Designing a nanobody against a DUF1508 domain

How can one binder satisfy a surface that is positive, negative and greasy within a short distance? This site, on a DUF1508 domain-containing protein from a Gemmatimonadota bacterium, combines strands and loops bearing several arginines, an aspartate and nonpolar side chains. Covering nonpolar groups is generally favorable, but covering a charge costs it water, which a partner must replace.

Target sequence: MNPVAYKGFAITPRTFQIHGSGRWTLDLLIGRNRRLRAFSGPNTYSTQEAAIIGCCEFGRRIIDGQVQHYPVDDLP

Starting nanobody: QVQLVESGGGLVQAGGSLRLSCAASGFTFGILGAYWYRQAPGKEREWVAAILWDSGRTRYADSVKGRFTISRDNAKNTVYLQMNSLKPEDTAVYYCNVLIAVSLDTAEDYWGQGTQVTVSA

This is the structural model for those sequences.
């Protein structure tokens, strides 16, 4: 999956499909200054395309400090 | 070279417990996350559990929630799957999958060879 640039960070979706339900997970990498971290969220999506969009949106919210369990000061 | 060593599988009666282990070695950077998958004969491989390495956040497939627990030991680079209240439907080859940073900018998925879990009625 191709990374998306945002405020000097790279957001890389890493969604995978859940067997049985067929739904796609909210999983992503965020990288900056040559350091990667993995993140996940509670949402699932009906298609891979929706999950990729969701990963990018969630990644932007993490970078903006809008997600309570992922403080921005832990990012590179 | 990255190596994953899986252990802990075997034969158990329904209602029993097993603990799987997967030890990772041979890398310079760090583990980002770890996952357990399983594949029953004639079926597609399915995701079972996930753990993010830094936060320790866990997630589970609905079929195993409340019965299986994923955990990790950061110092030993090892991920575990504690499987309780086992059912014949849990019979499968279990694979660990570990996401490892292989450079400052890239990560790769590595897979174990699999360990058989057989649950008899």
């Amino acid at each position: 999956m191709n990374p998306v640039a945002y405020k000097g960070f790279a957001i890389t979706p890493r969604t995978f499909q859940i067997h049985g339900s067929g739904r796609w997970t909210l999983d992503l990498l965020i990288g900056r200054n040559r350091r990667l971290r993995a993140f996940s969220g509670p949402n699932t999506y009906s298609t891979q395309e929706a999950a990729i969009i969701g990963c990018c949106e969630f990644g932007r919210r993490i970078i903006d400090g809008q997600v309570q369990h992922y403080p921005v000061d832990d990012l590179p | 070279q990255v190596q994953l060593v899986e252990s802990g599988g075997g034969l158990v009666q329904a209602g029993g417990s097993l603990r799987l282990s997967c030890a990772a070695s041979g890398f310079t950077f760090g583990i980002l996350g770890a996952y357990w998958y399983r594949q029953a004969p004639g079926k597609e491989r399915e995701w079972v559990a996930a753990i993010l390495w830094d936060s320790g956040r866990t997630r589970y497939a609905d079929s195993v929630k409340g019965r299986f627990t994923i955990s990790r030991d950061n110092a030993k680079n090892t991920v575990y799957l504690q499987m309780n209240s086992l059912k014949p439907e849990d019979t499968a080859v279990y694979y660990c999958n570990v996401l490892i940073a292989v450079s400052l900018d890239t990560a790769e998925d590595y897979w174990g060879q699999g360990t058989q879990v057989t649950v008899s009625a």

Every structure and outcome here is computed, and none is measured. Numbering runs sequentially along each chain, not by an antibody scheme. Target residues are marked as such, and all others are the binder's. Each candidate is built on and compared with the baseline, the best design so far, which begins as the starting nanobody.

1. Problem: What does D109E, a longer acid in the CDR3 loop, do? Solution: It brings a large predicted loss. D109 forms a salt bridge with target R14, whereas the mutant cannot be placed reliably on the target. The charge is unchanged, so the extra methylene may spoil the geometry.

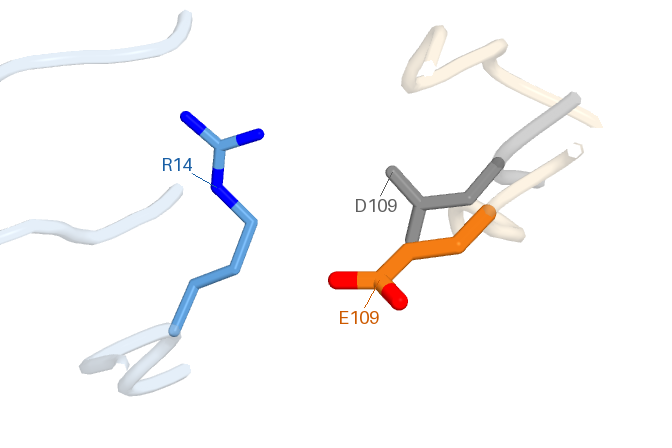
D109E beside target R14, with the old side chain gray, the new one orange and target residues blue. Throughout, dashed lines are the polar contacts of just the one model drawn; only those that persist from model to model count as bonds in the text.

2. Problem: How does R59Y in the CDR2 loop fare? Solution: Predicted binding is much weaker. R59 pairs with target D27, on a strand, and with tyrosine no dependable binding mode emerges. A neutral ring cannot form that salt bridge, which plausibly explains the loss.

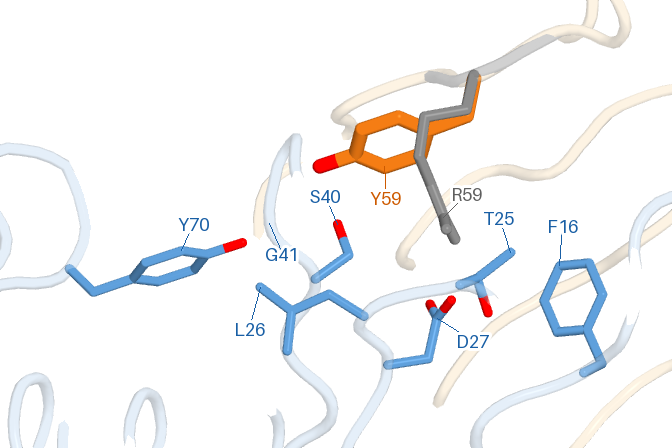
R59Y laid onto the earlier design's pose, near target F16, D27 and S40.

3. Problem: What follows from R57G, also in CDR2? Solution: The mutation is expected to hurt. R57 rests against target H69 and Y70 and hydrogen-bonds to the latter, while the mutant's placement is uncertain. Glycine has no side chain and loosens the backbone, and either effect could contribute.

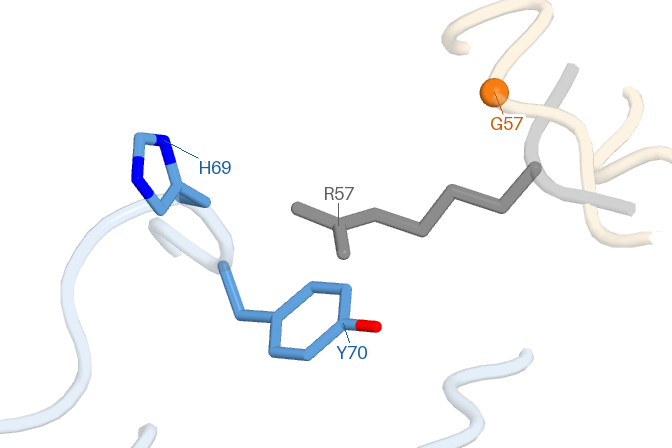
R57G with target H69 and Y70.

4. Problem: What happens when CDR2 takes both L52W and R59N? Solution: The pair gives a large predicted loss. L52 lies against target A38, F39 and S40, and R59 pairs with target D27, but the mutant yields no trustworthy complex. Tryptophan may crowd the strand and asparagine lacks the charge, though their effects cannot be separated.

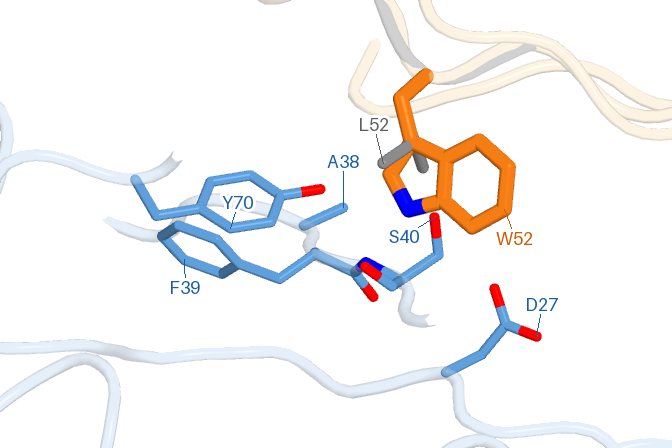
L52W laid onto the earlier design's pose, near target A38, F39 and S40.

5. Problem: How do D54E and R57Y in CDR2 perform together? Solution: Predicted binding is stronger, and both mutations enter the baseline. E54 keeps the salt bridge to target R37 and also packs against it. Y57 trades arginine's contacts with target H69 and Y70 for packing on target S40, to which R59 gains a hydrogen bond. The loop may sit more snugly, but neither mutation can be credited alone.

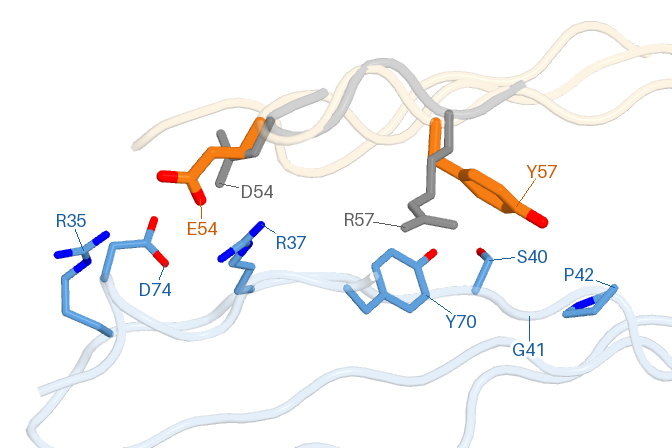
R57Y and D54E with target R35, R37, S40 and Y70.

6. Problem: What comes of swapping isomers with L99I in CDR3? Solution: A large loss is predicted. Both side chains lie against target R14, and Y35 even gains contact with target F16, so the contacts do not explain it. Isoleucine branches nearer the backbone, which might suit this position poorly.

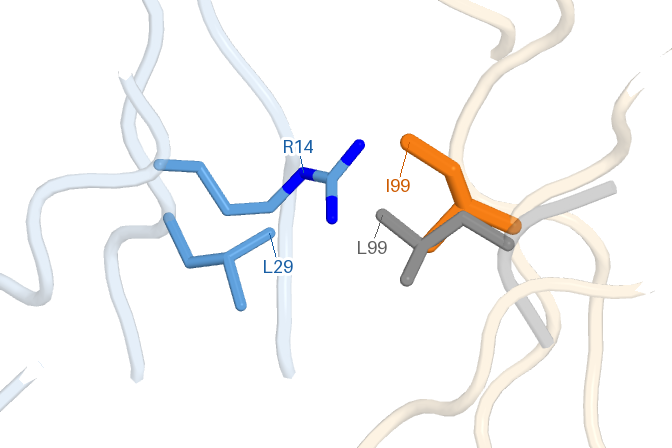
L99I with target R14 and L29.

7. Problem: What is the effect of removing a hydroxyl with Y57F? Solution: It is expected to hurt badly. The ring still meets target S40, but R59 loses its salt bridge to target D27. The hydroxyl may help position CDR2 indirectly, although no hydrogen bond from it is identified.

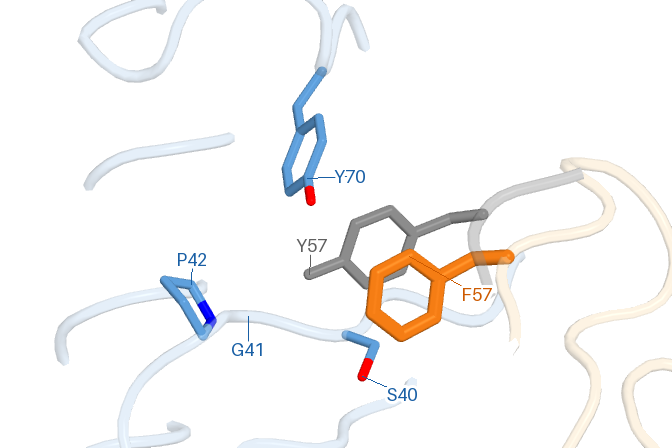
Y57F with target S40, G41, P42 and Y70.

8. Problem: How does an aromatic ring from L99Y affect the CDR3 interface? Solution: Predicted binding is far weaker. Y99 still contacts target R14, Y35 gains a hydrogen bond to that arginine, and R59 reaches target T25. Added contacts do not account for a loss. Taken with isoleucine, this suggests that leucine's particular shape matters.

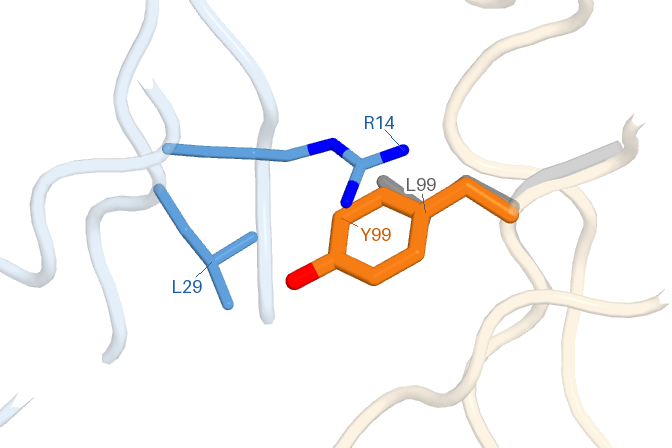
L99Y with target R14 and L29.

9. Problem: What results when D109L replaces an acid with a hydrocarbon? Solution: The result is a predicted loss. The salt bridge to target R14 disappears, the binder adopts a different pose, and L109 only grazes target I18. The charge pair probably helps orient the nanobody.

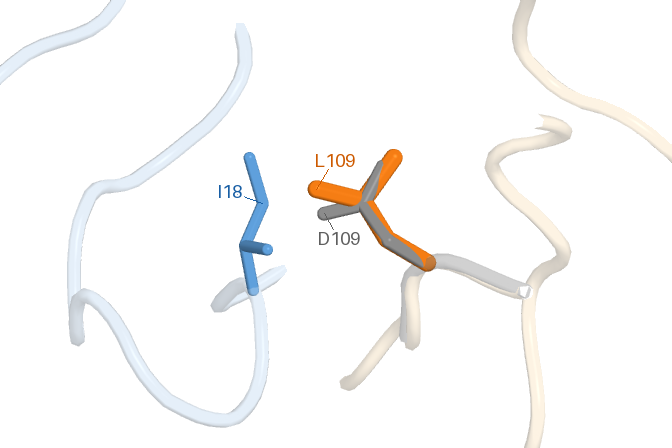
D109L near target I18, with the old binder laid onto the new pose.

10. Problem: How does D109E behave now that the baseline carries E54 and Y57? Solution: It is again expected to hurt, though by a smaller margin. E109 keeps the salt bridge to target R14, and Y35 adds a hydrogen bond there. These contacts leave the loss unexplained, but both attempts suggest that aspartate's shorter reach fits better.

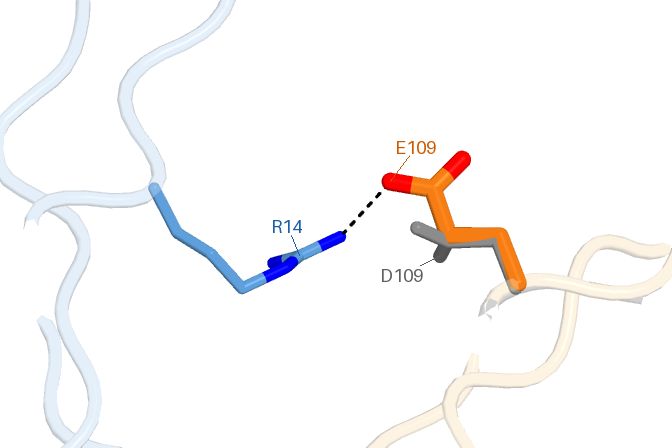
D109E with target R14.

11. Problem: What does L99Y do when combined with T106V in CDR3? Solution: Together they produce a large predicted loss. In the baseline, L99 lies against target R14 and T106 just brushes target L36, while the mutant has no reliable pose. L99Y alone already gives a large predicted loss, so valine's own effect remains unknown.

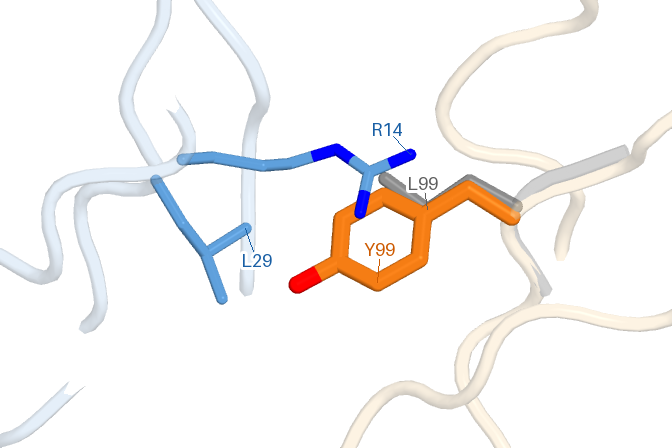
L99Y, one of the two mutations, with target R14 and L29.

12. Problem: What happens when R59K exchanges one base for another? Solution: It yields a predicted gain, and K59 joins the baseline. Lysine preserves both the salt bridge to target D27 and the hydrogen bond to target S40, while Y57 gains contact with target G41. The compact ammonium group may serve these partners while leaving the neighboring ring more room.

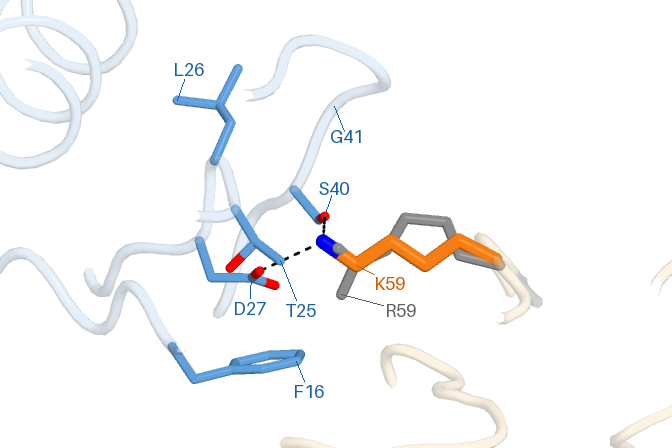
R59K with target D27, S40 and G41.

13. Problem: How does adding a charge through L32K in the CDR1 loop turn out? Solution: Predicted binding weakens sharply. L32 sits against target L36, and the lysine variant finds no convincing placement. A likely reason is that it puts a charge on a nonpolar contact, in a stretch already rich in target arginines.

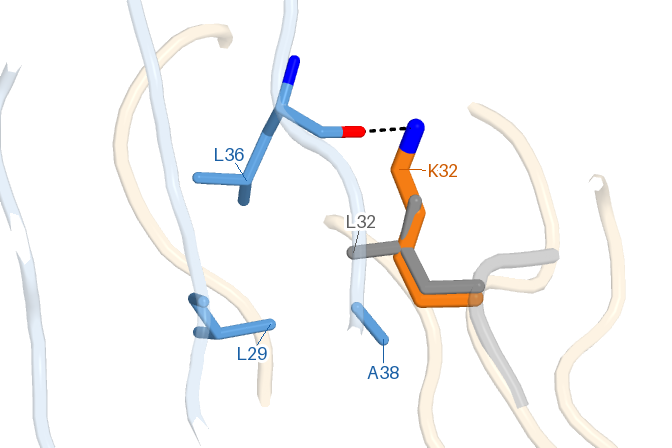
L32K with target L29, L36 and A38.

14. Problem: What does the unbranched side chain of L52M do in CDR2? Solution: It is expected to help, and M52 is carried forward. Methionine covers target A38, F39 and S40, as leucine does. Elsewhere, S55 gains contact with target Y70, and E54 no longer sits close to the like charge of target D74. The flexible side chain may let the loop settle, easing that repulsion.

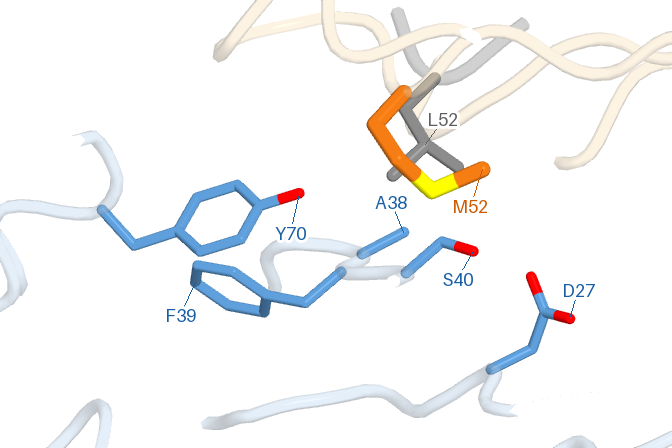
L52M with target A38, F39, S40 and Y70.

15. Problem: What is the effect of the smaller, polar L104T in CDR3? Solution: Predicted binding is essentially unchanged, so the baseline keeps leucine. Both residues rest against target R34. This loop contact appears to tolerate some variation in size and polarity.

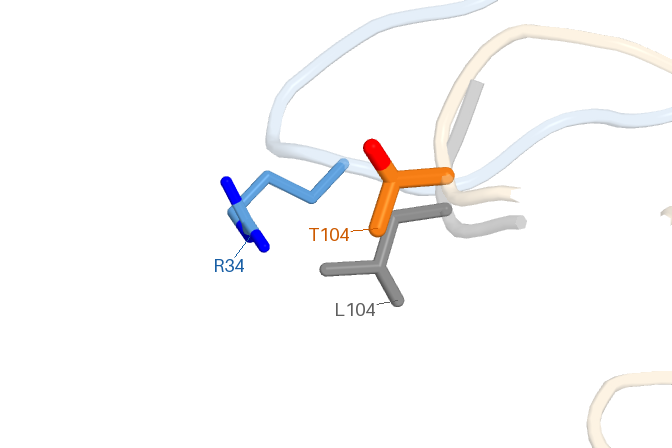
L104T with target R34.

16. Problem: What follows when D105I removes a CDR3 charge? Solution: The prediction hardly moves, and D105 stays. Aspartate and isoleucine each make only glancing contact with target L36. In this baseline the acid has no salt bridge to lose, and isoleucine probably buries too little surface to matter.

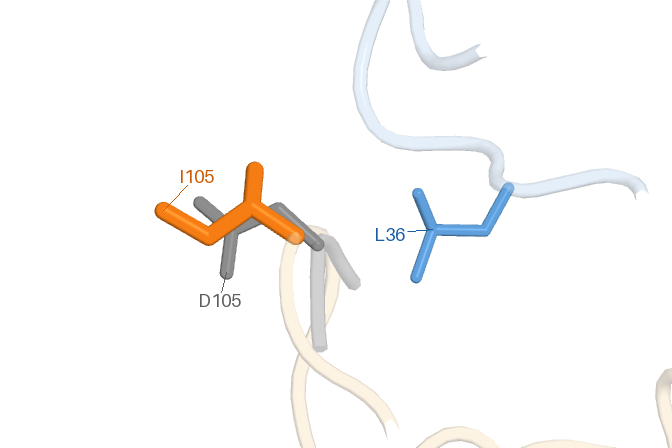
D105I with target L36.

The best design is candidate 14, carrying L52M, D54E, R57Y and R59K, all in CDR2. Its predicted binding is much stronger than that of the starting nanobody, and its interface is modelled with confidence.

Final sequence: QVQLVESGGGLVQAGGSLRLSCAASGFTFGILGAYWYRQAPGKEREWVAAIMWESGYTKYADSVKGRFTISRDNAKNTVYLQMNSLKPEDTAVYYCNVLIAVSLDTAEDYWGQGTQVTVSA

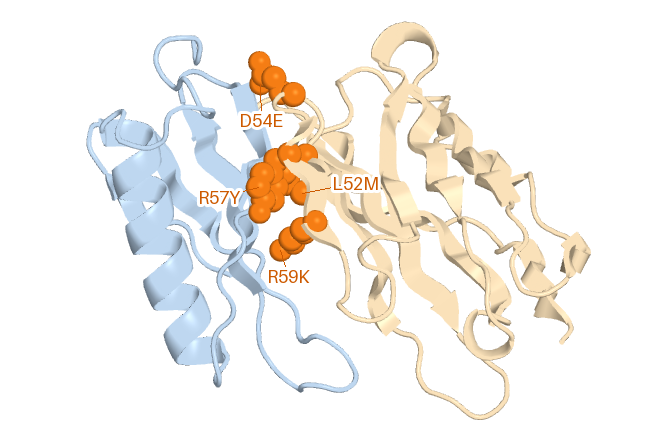
The final complex, with the target pale blue, the binder pale orange and side chains that differ from the start as orange spheres.

What does this target want from a binder? The predictions favor matched charges of the right length: aspartate at 109 for target R14, and lysine at 59 for target D27 and S40. They also favor glutamate at 54, which finally pairs with target R35 and R37, together with tyrosine at 57 against target S40, G41 and Y70. Those two arrive jointly, although the phenylalanine variant shows that the tyrosine hydroxyl matters to the prediction.

For packing, they favor flexible methionine at 52 over the target strand, leucine at 32 against target L36, and leucine at 99 against target R14. Y35 and framework residues E46 and W47 cover the target loop bearing F16, I18 and H19, but go untested. Positions 104 and 105 tolerate the one substitution tried at each.

The predictions argue against neutralizing 59 or 109, lengthening the acid at 109, placing lysine at 32, using glycine or phenylalanine at 57, and putting isoleucine or tyrosine at 99. Even a conservative mutation that keeps its own contact can bring a predicted loss, so shape deserves as much attention as charge.